# Designing an antibody Fv against MJ1316

The target is UPF0248 protein MJ1316 from Methanocaldococcus jannaschii: MGIFMLKEILNKIFWHPDYKREDFEVVILHRGAEENKKAISLDDVELKGNYLIYFDTYIPLHRILEIRNKKTGEILYKKK

The starting heavy chain (HC) and light chain (LC), each numbered sequentially: VH: QVQLVQSGAEVKKPGSSVKVSCKASGGTFVIRYFNWVRQAPGQGLEWMGGIHIVLGKANYAQKFQGRVTITADKSTSTAYMELSSLRSEDTAVYYCARLPTLVISEEDAKDVWGQGTTVTVSS VL: QSVLTQPPSASGTPGQRVTISCSGSSSFMRRNGINWYQQLPGTAPKLLIYDNDERASGVPDRFSGSKSGTSASLAISGLQSEDEADYYCAALDDSQKAYVFGGGIKLTVL

Modelled complex:
Amino acid sequence: MGIFMLKEILNKIFWHPDYKREDFEVVILHRGAEENKKAISLDDVELKGNYLIYFDTYIPLHRILEIRNKKTGEILYKKK
Amino acid sequence: QVQLVQSGAEVKKPGSSVKVSCKASGGTFVIRYFNWVRQAPGQGLEWMGGIHIVLGKANYAQKFQGRVTITADKSTSTAYMELSSLRSEDTAVYYCARLPTLVISEEDAKDVWGQGTTVTVSS
Amino acid sequence: QSVLTQPPSASGTPGQRVTISCSGSSSFMRRNGINWYQQLPGTAPKLLIYDNDERASGVPDRFSGSKSGTSASLAISGLQSEDEADYYCAALDDSQKAYVFGGGIKLTVL
């Protein structure tokens, strides 16, 4: 369940032709929000190296708590 | 230190358009999302919209949708804001800015403001 | 109209503590971190506080922020004449991908 599995899932969503980034979201820790969690659509981010870039923020991949399909509710990744 | 350098002041007639540029230069901090904020004389700050120069994705305040077009040139790290159908109420200082949104590290909390561009709309 | 609401003005005396408020709906305030900007006359705004209570780099510790319920506050202790400025609360409204400023509050130092 390491960063390699997480990167494989993200690479599939971003680059595989059967996947649309707008159908997926990630949940991250965020101190400014209730329960310290924020959901971010993958259509709103750039995948670069070990980061998701949201607006001007570099989110390290290890900060991702979950990856979900917004349409089906499928959880593709869940940390610990 | 990275700077945002804007184009010079403009005097425009009602019904015309204005296009303001904003170039990021200097320093090692990379600005990827450019915001446009205006301030009429004696008034508060008003966000107009912004653009992610890598994704090419623009967001607009509802008030300005249909009149404002925000574009960017990634190769020159330059954003543009064009406001059409100008009225006297559009007389303001127009700022471009990097504004903190989601903060993970202290560098994410860095705000950068252009010098402002005065646009005067008068007959 | 205003997602974030501020009183139009406040005042304080040198050396004292002043608190400046900002309010929004319960759901907005819970979803979004509140930033604070200072605007000195004739200048661009400058970030003071981000994510409710974190000071931006170089901001003196006499500036502090908090958020509870429908309200966010900026406190200035040891008030100085240089603190006379307009103060704006702000947030990214993530649901609309839109940055929002409060109406601003003019702080007068008497």

Every structure and binding effect here is a computed prediction, not a measurement.

## The heavy-chain loops

Would swapping L to N at HC position 102 be preferred over the starting baseline? No; neither is predicted to bind better. In CDR-H3, leucine lies against target I28, H30, Y54, T57 and I59. Asparagine gives up the isoleucines but hydrogen-bonds to target H30 and keeps the backbone bond to target T57. The polar gain may offset the hydrophobic loss, and leucine stays.

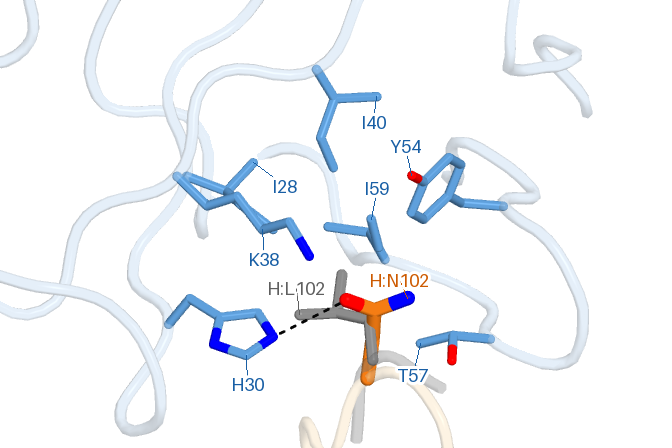
L to N at HC position 102 near target I28, H30, Y54, T57 and I59, with the old side chain gray, the new one orange and target residues blue. Dashes in these pictures mark polar contacts in a single prediction; the text goes by what most predictions agree on, which may be fewer bonds.

Is a candidate with HC swaps F to L at position 29, T to G at 101, I to T at 104 and D to S at 111 stronger, weaker or unchanged? Predicted binding is about unchanged, so none is kept. HC 29 and 111 make no lasting target contact, and HC 101 only grazes the surface either way. HC T104 keeps target I59 but trades target T57 and R63 for a hydrogen bond to the target Y58 backbone. Elsewhere, HC W47 meets target F55, while HC R98 loses its salt bridge to target D56.

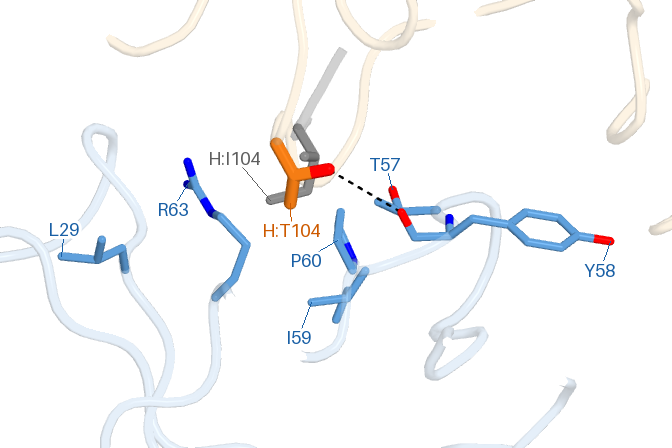
I to T at HC position 104, with target T57, Y58, I59 and R63.

Should you prioritize I to V at HC position 31? There is no particular reason to; modelled binding is similar. Isoleucine in this CDR-H1 position has no steady partner on the target, and the smaller valine merely brushes target D56. The baseline stands.

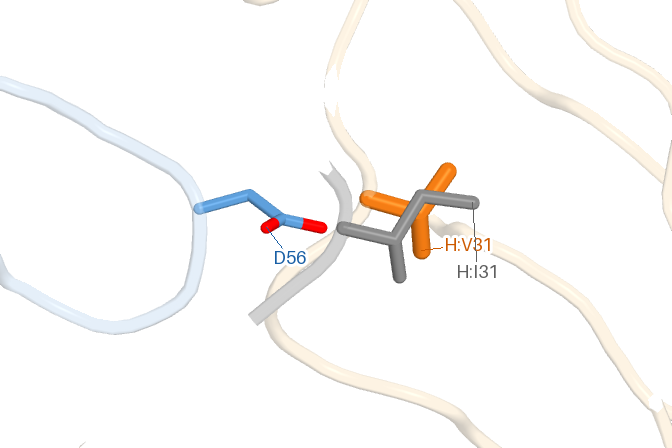
I to V at HC position 31, beside target D56.

Is H to N at HC position 52 an upgrade or a downgrade? A predicted upgrade, and it becomes the baseline. Both CDR-H2 residues hydrogen-bond to the backbone of target F55, though asparagine gives up histidine's packing there. HC I104 also gains a backbone hydrogen bond to target R63. The smaller side chain may let the loops settle differently in this design, but the local contacts alone do not explain the gain.

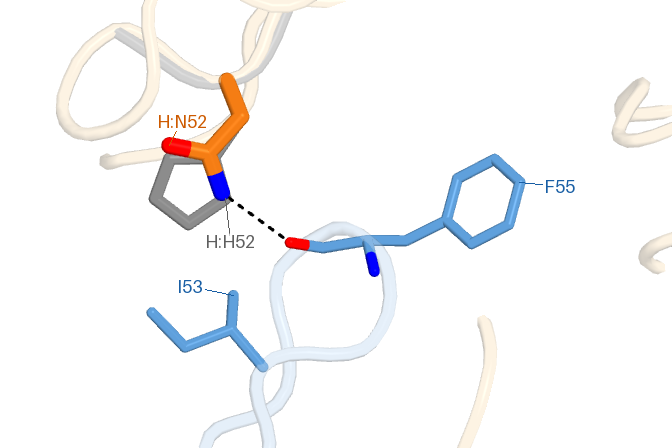
H to N at HC position 52 near target I53 and F55, with the old binder laid onto the new pose.

Would T to M at HC position 101 be preferred over the baseline? Yes, it is predicted to bind better and is carried forward. Threonine only skims target F55, D56 and T57, whereas methionine rests against F55. A long, flexible, nonpolar side chain plausibly suits that aromatic ring better than a short polar one. Further along CDR-H3, HC V103 gains a backbone hydrogen bond to target H30.

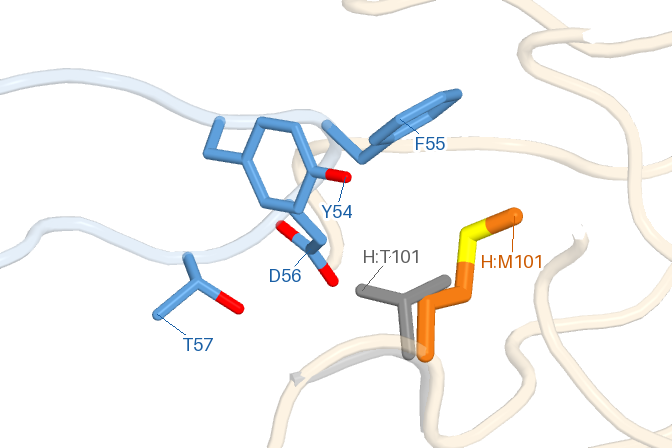
T to M at HC position 101, with target Y54, F55, D56 and T57.

## The light-chain loops and their heavy-chain neighbors

Does R to S at LC position 31 make binding stronger, weaker or no different? About no different in the model, so arginine stays. This CDR-L1 residue bonds to target K38 through its backbone, which either amino acid can supply. Meanwhile LC D94 gains a hydrogen bond to target Y54, and HC L102 loses touch with target I59.

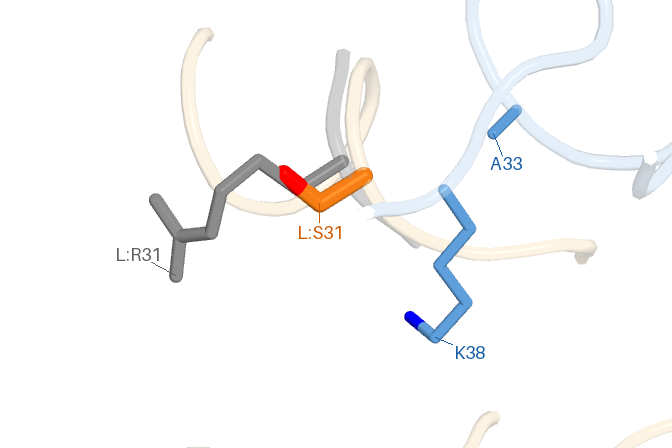
R to S at LC position 31, near target A33 and K38.

Does K to R at LC position 97 deserve priority? Not particularly; expected binding holds level, and the baseline is retained. Lysine in CDR-L3 already forms a salt bridge with target D44. Arginine also reaches target D43 and F55, but the positive charge they share may be what matters beside this acidic patch.

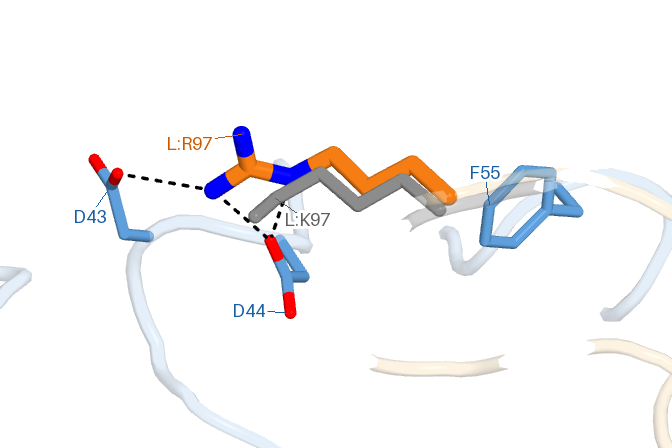
K to R at LC position 97, with target D43, D44 and F55.

Is it an upgrade or a downgrade to combine N to H at HC position 52, M to G at HC 101, D to S at HC 111 and Q to L at LC 96? A predicted downgrade, and the candidate is dropped. HC H52 leans on target I53 and Y58 instead of bonding to the target F55 backbone. HC 101, Y33 and N59 all lose their packing against that phenylalanine, and HC V103 loses its bond to target H30. HC 111 and LC 96 remain off the interface. Uncovering target F55 is a likely cause, although this candidate isolates no single swap.

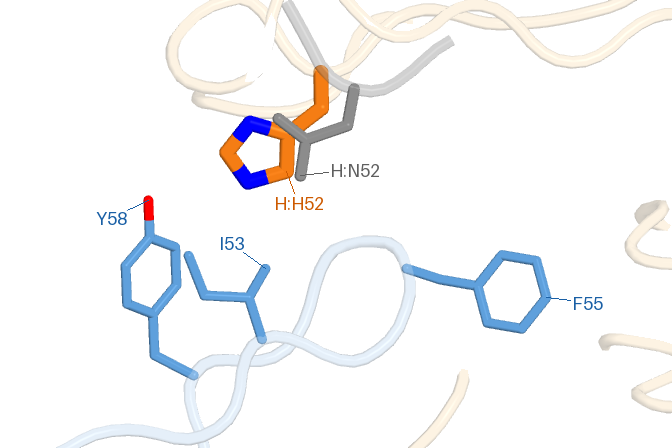
N to H at HC position 52, with target I53, F55 and Y58.

Would D to S at LC position 94 be preferred for engaging the target? No, the baseline is predicted to bind better and stays. Aspartate in CDR-L3 forms a salt bridge with target K38, while neutral serine makes only glancing contact with target K38, D44 and Y54. The bond from HC V103 to target H30 also disappears, so either loss could contribute.

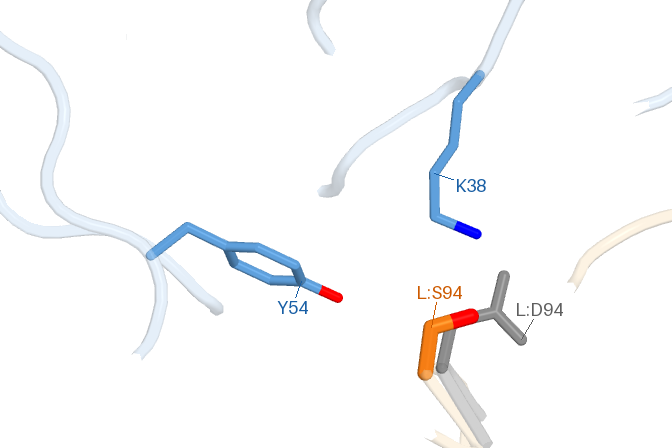
D to S at LC position 94, beside target K38 and Y54.

Where does a candidate with N to H at HC position 52, D to S at HC 111, R to S at LC 31 and K to R at LC 97 belong: stronger, weaker or unchanged? Slightly stronger by prediction, and all four swaps enter the baseline. HC H52 exchanges the target F55 backbone bond for a hydrogen bond and packing with target Y58. LC R97 pairs with target D43 and D44, LC S31 keeps the backbone bond to target K38, and HC S111 has no steady contact. LC D94 gains a bond to target Y54 as HC I104 loses its bond to target R63. Neither LC swap helps alone, and the small gain cannot be assigned to any one change.

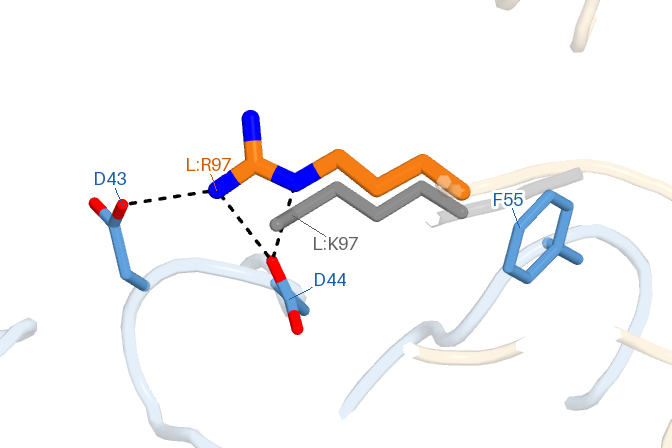
K to R at LC position 97, near target D43, D44 and F55.

Should you prioritize H to N at HC position 52 on this baseline? There is little reason to; computed binding is about the same, so histidine stays. Asparagine gives up target Y58 and recovers the target F55 backbone bond, while HC I104 again bonds to target R63. This swap helps the starting design, so its value seems to depend on context, perhaps because histidine now has a comparably useful partner.

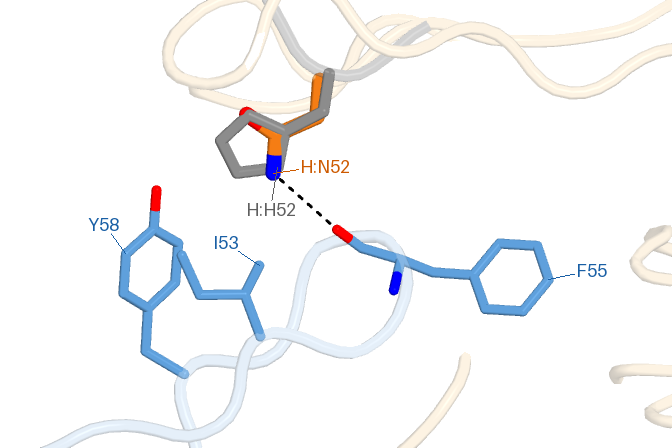
H to N at HC position 52, with target I53, F55 and Y58.

## Around CDR-H3 and CDR-H2

Do Y to H at HC position 33, I to T at HC 104, D to L at HC 108 and G to Y at LC 33 add up to an upgrade or a downgrade? A large downgrade in predicted binding, and none is kept. HC H33 retains target F55 but loses D56, and HC T104 retains target T57 but loses I59 and R63. HC R32 and H52 both let go of target Y58, with the arginine shifting to target E46, I53 and D56.

There are new contacts too: HC L108 settles against target T57, and LC Y33 packs and hydrogen-bonds along target H30 to A33. A bulky ring in place of glycine may shift the fit, or the lost HC contacts may dominate. These swaps cannot be separated here, but added contacts clearly do not guarantee a better prediction.

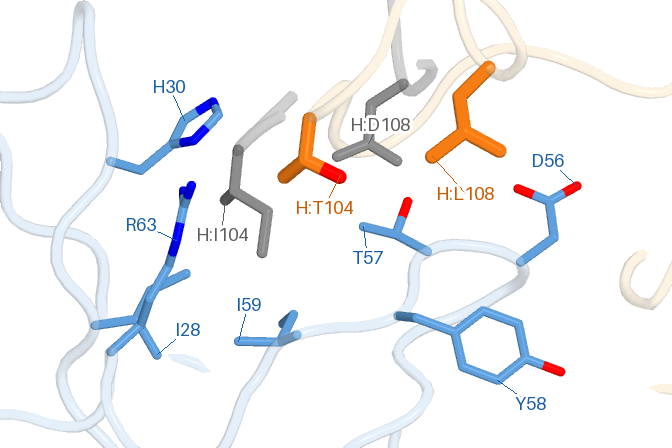
I to T at HC position 104 and D to L at HC position 108, with target T57, Y58, I59 and R63.

Would M to G at HC position 101 be preferred over the baseline? No, modelled binding is weaker, and methionine stays. Without a side chain, the position loses target F55 and only grazes D56. HC N59 also leaves target F55, HC V103 loses its bond to target H30, and LC D51 parts from target G32. Together with the threonine comparison, this suggests that reaching the aromatic ring supports the surrounding contacts.

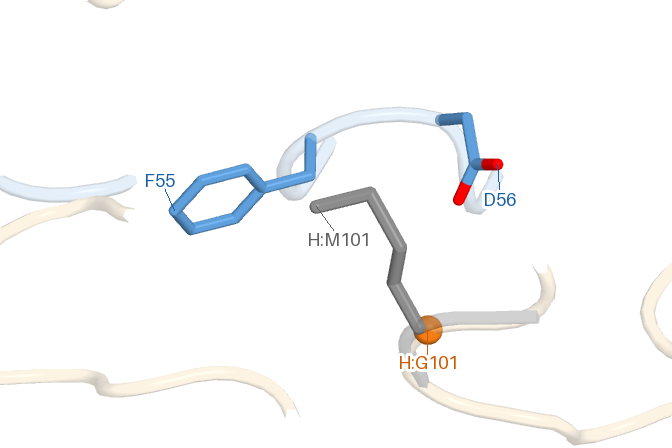
M to G at HC position 101, beside target F55 and D56.

Does I to L at HC position 53 count as stronger, weaker or no change? Essentially no predicted change, so isoleucine remains. Neither of these similar hydrophobic residues makes lasting contact with the target from this CDR-H2 position.

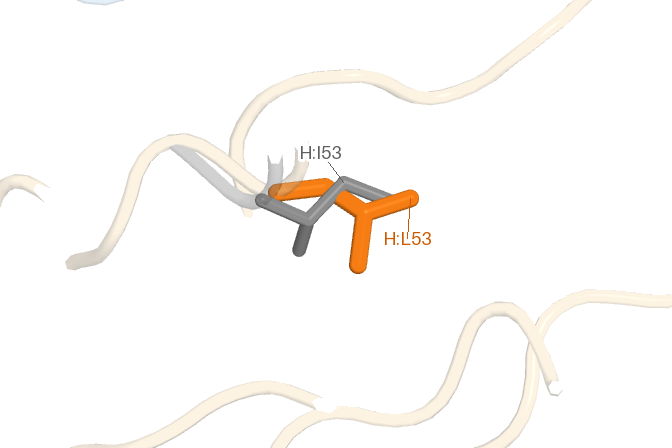
I to L at HC position 53, with no target residue close enough to draw.

## The light chain near target K38

Is S to R at LC position 31 worth prioritizing? Not especially; expected binding is much the same, and serine stays. The backbone bond to target K38 persists, again suggesting that the side chain matters little. LC R97 gains contact with target F55, while LC D94 loses its bond to target Y54.

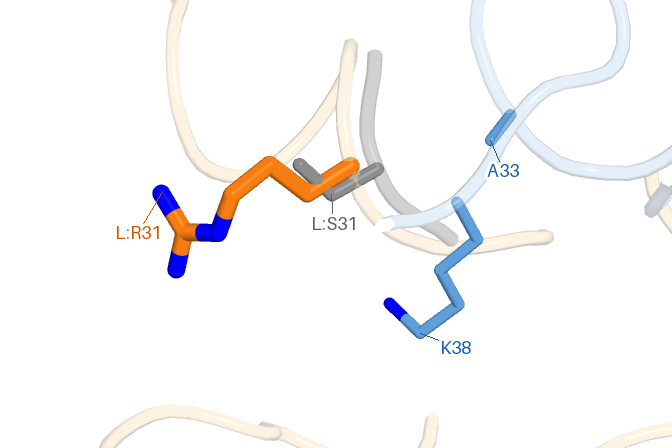
S to R at LC position 31, near target A33 and K38.

Is D to I at LC position 94 an upgrade or a downgrade? A large predicted downgrade, so aspartate stays. Isoleucine loses the salt bridge to target K38 and the hydrogen bond to target Y54, offering only faint contact in return. LC N32 also loses its bond to target K38. A branched hydrophobic group probably fits poorly among these polar partners.

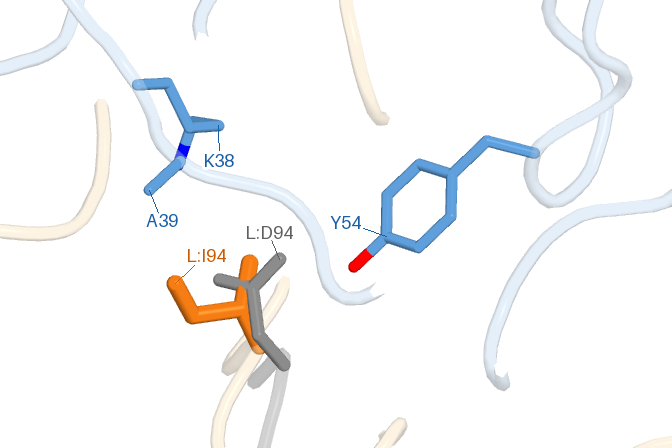
D to I at LC position 94, with target K38, A39 and Y54.

Would D to G at LC position 94 be preferred over the baseline? No; neither is predicted to bind better, and the baseline holds. Glycine also forfeits the bonds to target K38 and Y54, only brushing target D44 and Y54. Losing the salt bridge therefore cannot alone explain the serine and isoleucine results. Each of those disrupts another hydrogen bond elsewhere, whereas small, flexible glycine may leave its surroundings undisturbed.

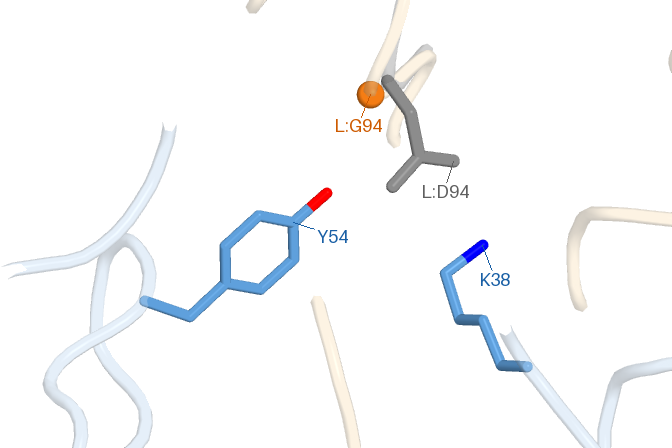
D to G at LC position 94, beside target K38 and Y54.

## The whole interface

The best design carries T to M at HC position 101, D to S at HC 111, R to S at LC 31 and K to R at LC 97, with HC 52 back at its original histidine. It is predicted to bind far better than the start, and its interface is modelled with confidence.

Its sequences are: VH: QVQLVQSGAEVKKPGSSVKVSCKASGGTFVIRYFNWVRQAPGQGLEWMGGIHIVLGKANYAQKFQGRVTITADKSTSTAYMELSSLRSEDTAVYYCARLPMLVISEEDAKSVWGQGTTVTVSS VL: QSVLTQPPSASGTPGQRVTISCSGSSSFMRSNGINWYQQLPGTAPKLLIYDNDERASGVPDRFSGSKSGTSASLAISGLQSEDEADYYCAALDDSQRAYVFGGGIKLTVL

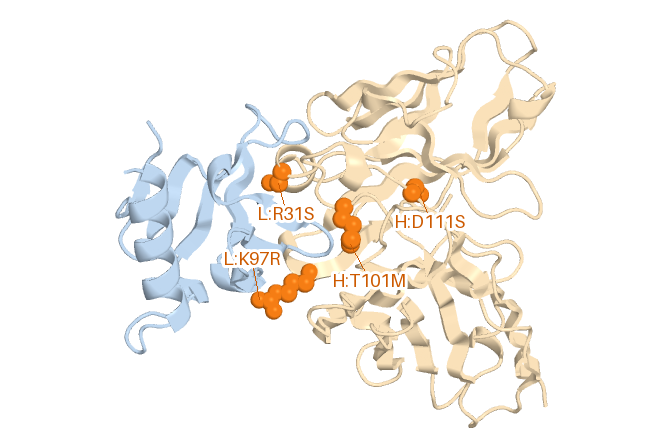
The final complex, with the target pale blue, the binder pale orange and side chains that differ from the start as orange spheres.

The predictions favor covering the target stretch from Y54 to I59. The clearest preference is for a long nonpolar side chain at HC 101, where methionine joins HC Y33, HC N59 and LC L92 around target F55. Hydrophobic HC L102 and I104 cover target T57 and I59, though asparagine is tolerated at HC 102. HC 52 suits a hydrogen-bonding residue, with asparagine matching or beating histidine as a single swap.

Around that patch, the favored design pairs opposite charges: lysine or arginine at LC 97 with target D44, and LC D94 with target K38. HC K57, HC R98, LC R30 and LC E54 pair with target E46, D56, E34 and R31 respectively, though no swap tests them. LC 31 contributes through its backbone and accepts serine or arginine.

The predictions argue against glycine or threonine at HC 101, against the combined swaps at HC 33, 104 and 108 and LC 33, and against serine and especially isoleucine at LC 94, where aspartate or glycine serves.